# A nanobody against the loop-rich surface of a VVA0879 family protein

The surface that this nanobody covers on its target, a VVA0879 family protein from Actinomycetes, consists almost entirely of loops. They present leucines, aromatic rings, exposed backbone and several charged side chains.

Target sequence: MTATTEPRTLTQAELIVEATDRFGADPLKWAFLCPSCGDIATGQDFREALAANPRKHRSGADLTASDIVGQECIGRTLGALLKGQGKYAGRGCDWAAYGLFAGPWTITLPEGRTMHAFPLAPAA

Starting nanobody: QVQLVESGGGLVQAGGSLRLSCAASGSTFSDLAMGWYRQAPGKQRDFLAVITIRGNTLYADSVKGRFTISRDNAKNTAYLQMNSLKVEDTAVYYCAAESAYDEGVTYWGQGTQVTVSS

All structures and binding outcomes here are computed predictions, with no measured affinities behind them. Numbering runs sequentially along each chain, without an antibody scheme, and residues belong to the binder unless identified as the target's.

## The target's aromatic patch and neighbouring backbone

For the L58M+E98Q variant, the predicted strength of binding grows. In CDR2, Met58 keeps the leucine's contact with target Trp95 and also reaches target Pro35. In CDR3, Gln98, like the glutamate, lies against target Leu100 and hydrogen-bonds to its backbone, though it leaves target Gly99. Longer reach or the removal of charge beside a nonpolar surface could help, but neither is isolated. This variant becomes the current lead.

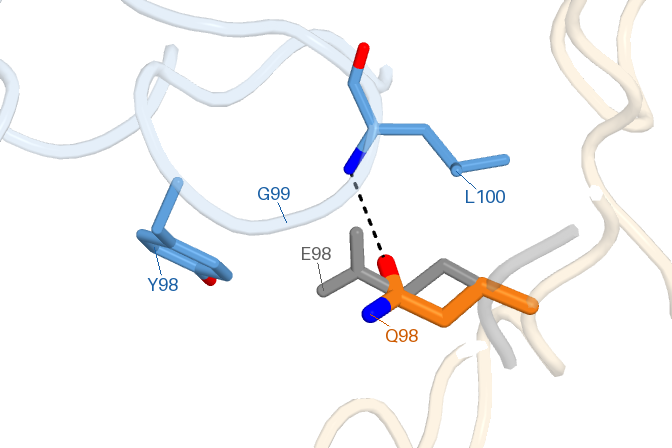
E98Q beside target Tyr98, Gly99 and Leu100, with the old side chain gray, the new one orange and target residues blue. Here and below, any dashes link polar atoms that lie close in one sampled model; a bond that most other predictions lack is treated as absent in the text.

R54K+Q98E makes the nanobody bind worse in the prediction, so the lead stands. In CDR2, Arg54 hydrogen-bonds to the backbone of target Ala80 and Leu82, whereas lysine trades target Ala80 for Gln85. Position 98 regains its charge, and Glu103 loses a salt bridge to target Arg76. Arginine's broad guanidinium group may suit this loop better, although either mutation could be responsible.

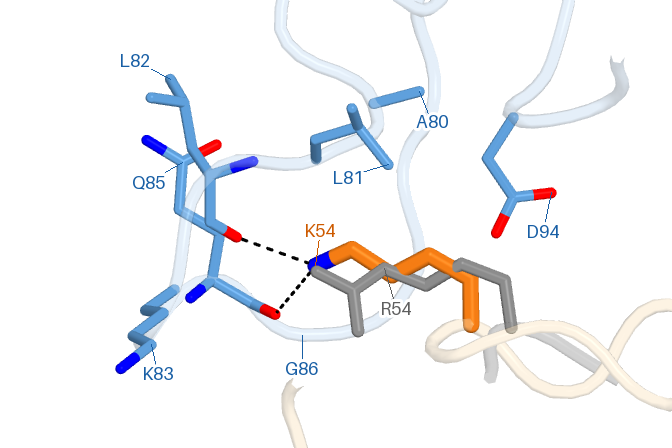
R54K near target Ala80, Leu82, Gln85 and Asp94.

G35D+N56L greatly weakens modelled binding and is dropped. In the lead, Gly35 of CDR1 only grazes target Leu100, while Asn56 of CDR2 hydrogen-bonds to target Asp94 and rests on target Trp95. The variant yields no reliable complex, so explanations are tentative: leucine cannot supply that hydrogen bond, and aspartate brings charge near a hydrophobic residue.

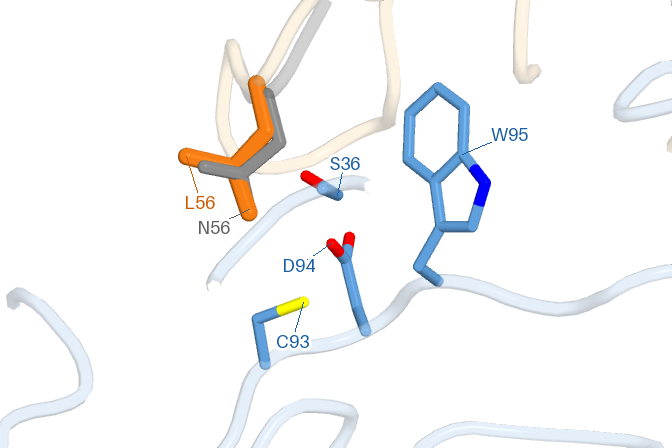
N56L, laid onto the lead's pose, near target Asp94 and Trp95.

For A97F, the binding outlook is likely negative, and alanine stays. Both side chains at this CDR3 position scarcely reach target Leu100. Elsewhere, Tyr101 loses its packing against target Lys83, while new contacts include Ala33 with target Phe101. These shifts do not clearly explain the decline.

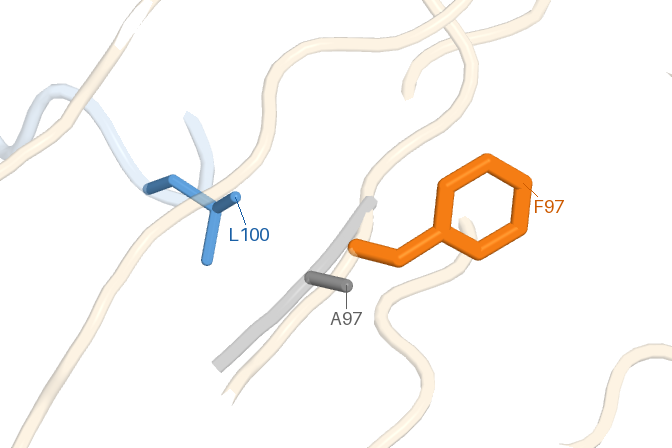
A97F with target Leu100.

## CDR2 around the target's Asp94

R54I+Q98S is worth a look because it impairs predicted binding. Ile54 touches target Ala80 and Asp94 but makes none of arginine's hydrogen bonds. Ser98 still meets target Leu100, without bonding to its backbone. The loss of polar anchoring at both sites is a plausible cause, and neither mutation is kept.

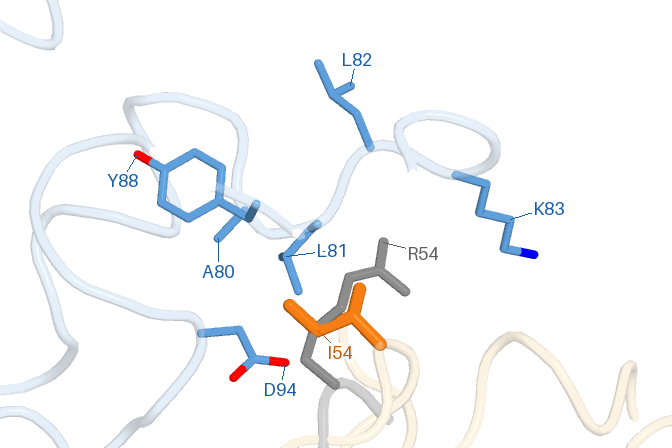
R54I among target Ala80, Leu81, Leu82 and Asp94.

Modelling T52Y+I53E gives severely impaired binding, leaving the lead unchanged. Thr52 hydrogen-bonds to target Asp94 and nestles against target Trp95 and Phe101, while Ile53 covers target Leu81. The variant cannot be placed with confidence. Tyrosine may be too large for the site, and glutamate is probably a poor partner for leucine.

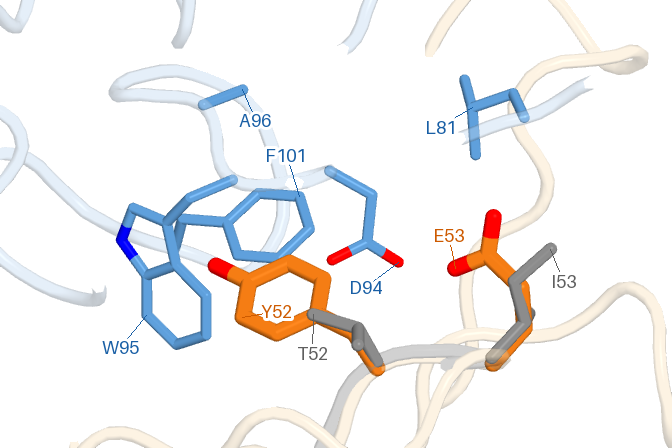
T52Y+I53E, laid onto the lead's pose, near target Leu81, Asp94, Trp95 and Phe101.

## Around the target's Leu100 and Phe101

With A96M, the computed strength of binding grows, and the variant becomes the current lead. Ala96, at the base of CDR3, hardly contacts target Leu100, whereas methionine lies against target Gly99 and Leu100. The added nonpolar contact may explain the gain, though Arg54 and Gln98 also find new partners and Glu103 loses its salt bridge.

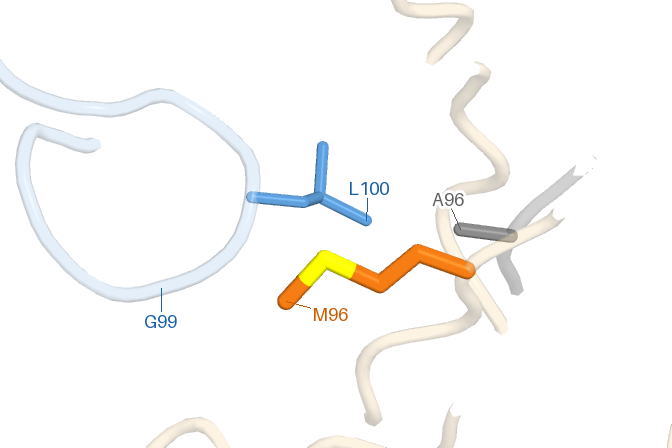
A96M beside target Gly99 and Leu100.

M34V+T52S is predicted to make the nanobody bind better, and both mutations are carried forward. Position 34 in CDR1 remains marginal to target Leu100. Ser52 keeps the hydrogen bond to target Asp94 and the contacts with target Trp95 and Phe101, but no longer presses against the aspartate. Ala33 gains contact with target Leu100 as framework Tyr37 loses it. The smaller residues may let the interface settle differently, but their contributions cannot be separated.

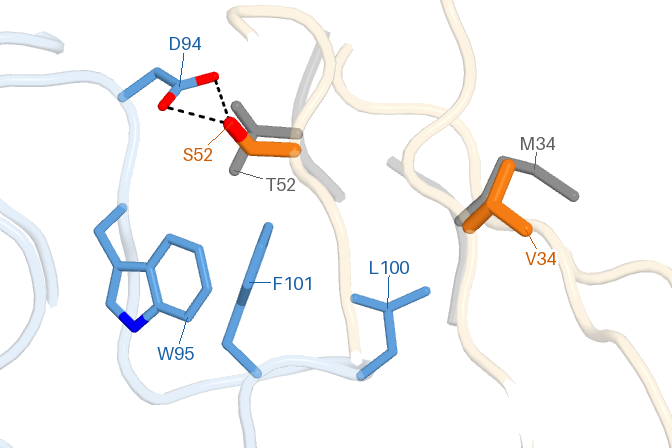
M34V+T52S with target Asp94, Trp95, Leu100 and Phe101.

The reversion M96A strengthens modelled binding and gives the next lead. Alanine surrenders methionine's packing against target Leu100, and Ala33 loses that contact too, while Arg54 gains packing and a backbone hydrogen bond at target Leu81. Since methionine was favored before M34V+T52S, its value appears to depend on the surrounding sequence.

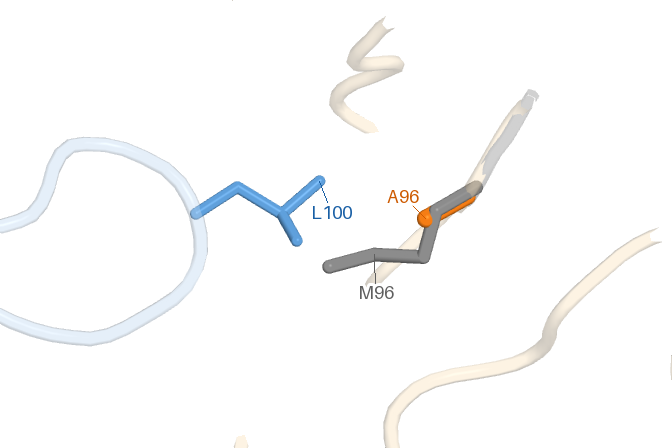
M96A beside target Leu100.

## The target's charged side chains

For D31L, the predicted binding outlook is strongly negative, so aspartate stays. Asp31 in CDR1 forms a salt bridge with target Lys83, whereas leucine finds no stable partner. Arg54 also loses its hold on target Leu81. As a single mutation, this is good evidence that the charge pair matters in the model.

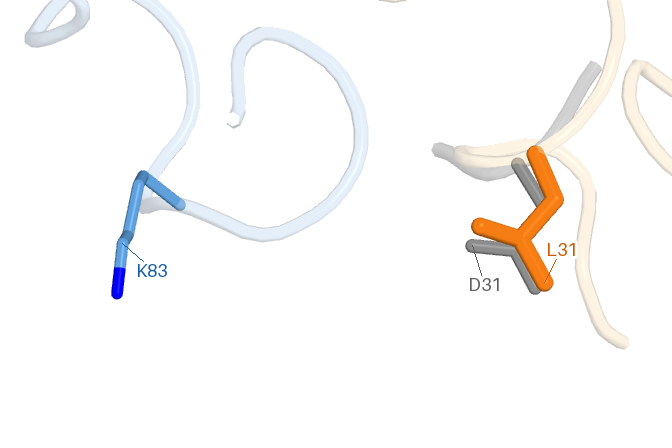
D31L with target Lys83.

S52D+R54Y deserves attention because it sharply impairs computed binding. Asp52 replaces serine's hydrogen bond to target Asp94 with a nearby like charge. Tyr54 reaches target Lys87 and Tyr88, but of arginine's hydrogen bonds it retains only that to target Ala80. Ile53 and Asn56 also lose their bonds to target Asp94. Repulsion and lost anchoring probably combine, and the pair is discarded.

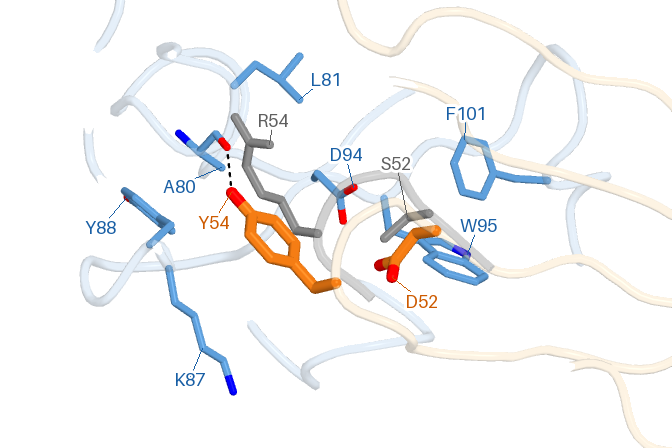
S52D+R54Y among target Ala80, Lys87, Tyr88, Asp94 and Trp95.

The prediction for A100S is essentially unaltered binding, and the lead keeps alanine. Either residue at this CDR3 position merely brushes target Arg76 and Leu81, so the added hydroxyl seems to have little to engage.

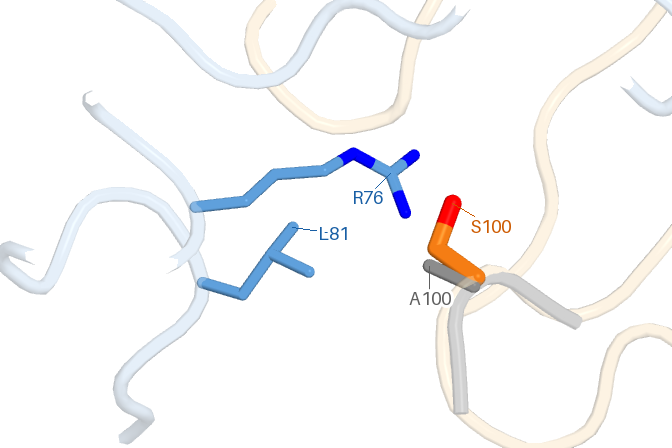
A100S near target Arg76 and Leu81.

For S52M+Q98E, the expected strength of binding shrinks greatly, and the lead stands. No dependable pose shows what becomes of Ser52's bond to target Asp94 or Gln98's to target Leu100. Methionine is larger than serine and lacks its hydroxyl, which may disrupt the site, but the restored charge at position 98 may share the blame.

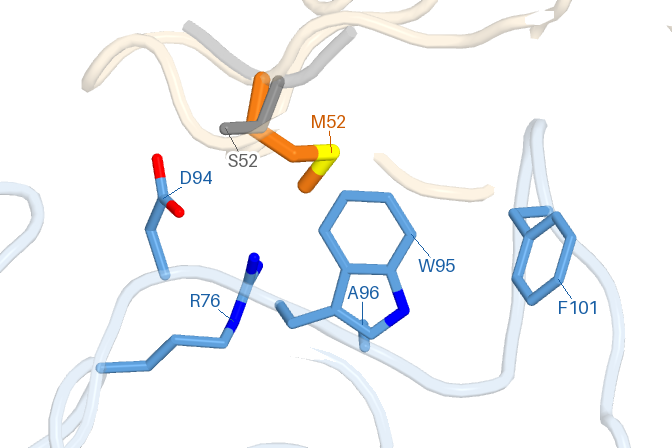
S52M near target Asp94, Trp95 and Phe101.

## CDR3 against the target's leucines

Q98N makes the nanobody bind about as well as before in the model, and glutamine is retained. Asparagine still rests on target Leu100 but lacks the backbone hydrogen bond. Elsewhere, bonds to target Leu81 give way to bonds to target Gly86 and Arg76. Glutamine's hydrogen bond thus seems dispensable, or at least replaceable.

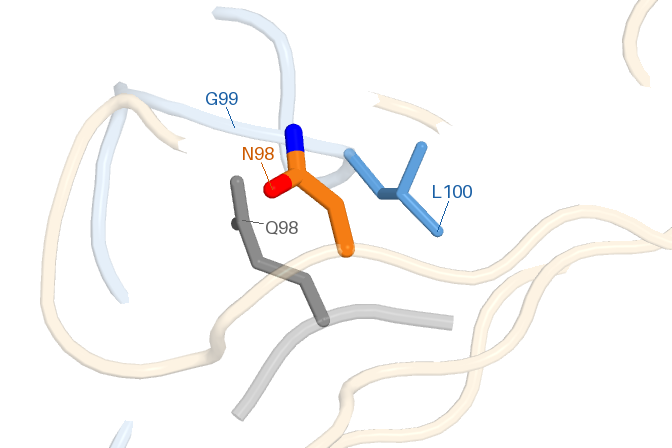
Q98N beside target Gly99 and Leu100.

Y101E weakens predicted binding and is not kept. Tyr101 lies across target Leu81 and Lys83 and hydrogen-bonds to the leucine's backbone. Glutamate makes no lasting contact, despite the nearby lysine, and Ile53 and Arg54 also disengage from target Leu81. The ring's broad surface apparently serves better here than a negative charge.

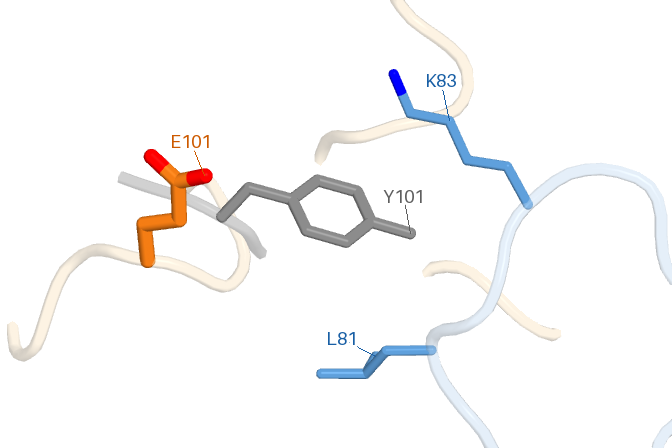
Y101E near target Leu81 and Lys83.

For Q98D, the computed binding outlook is negative, and glutamine stays. Aspartate preserves the packing and backbone bond at target Leu100 and adds contact with target Gly99, but Val50, Ile53 and Arg54 lose contacts with the target's leucines. Because the similarly sized asparagine is tolerated, the likely cost is charge against a nonpolar surface.

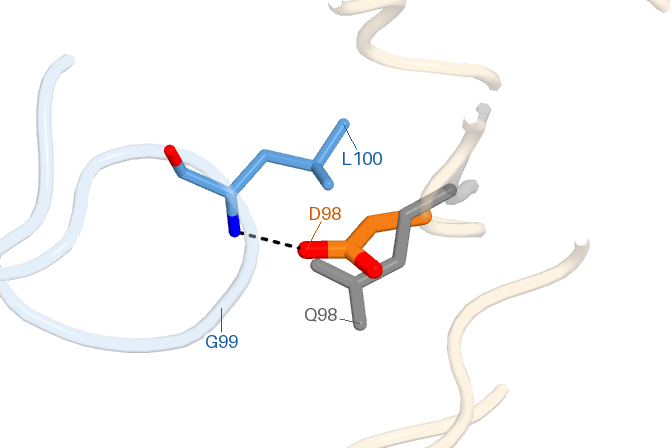
Q98D beside target Gly99 and Leu100.

## The interface as a whole

The best design overall is the lead obtained with M96A, which differs from the start by M34V+T52S+L58M+E98Q. It is predicted to bind far better than the starting nanobody, through a confidently modelled interface.

Final nanobody: QVQLVESGGGLVQAGGSLRLSCAASGSTFSDLAVGWYRQAPGKQRDFLAVISIRGNTMYADSVKGRFTISRDNAKNTAYLQMNSLKVEDTAVYYCAAQSAYDEGVTYWGQGTQVTVSS

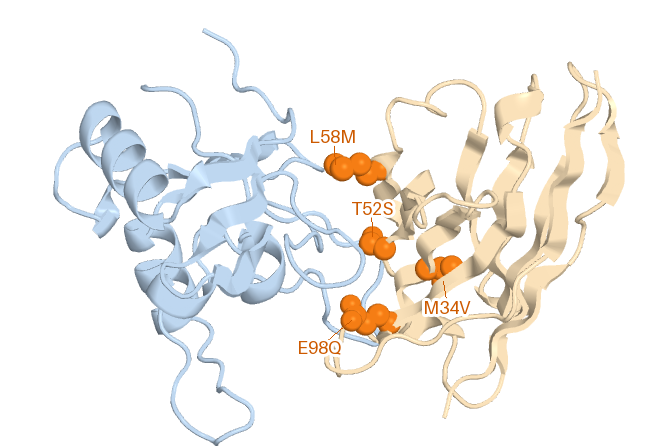
The final complex, with the target pale blue, the binder pale orange and side chains that differ from the start as orange spheres.

The predictions favor a CDR2 built around target Asp94, with a small hydroxyl side chain at 52, asparagine at 56, and arginine at 54 bonding to the neighbouring target loop. Nonpolar Val50, Ile53 and Met58 cover the target's hydrophobic residues. In CDR3, they favor a neutral amide at 98 and tyrosine at 101. Asp31 pairs with target Lys83, and Asp102 and Glu103 with target Arg58 and Arg76, although only the first pair is probed by mutation.

The same predictions argue against removing the acid at 31, introducing one at 98 or 101, or placing phenylalanine at 97. Bulk or negative charge at 52 and replacement of Arg54 also look unfavorable, though that evidence comes only from paired mutations.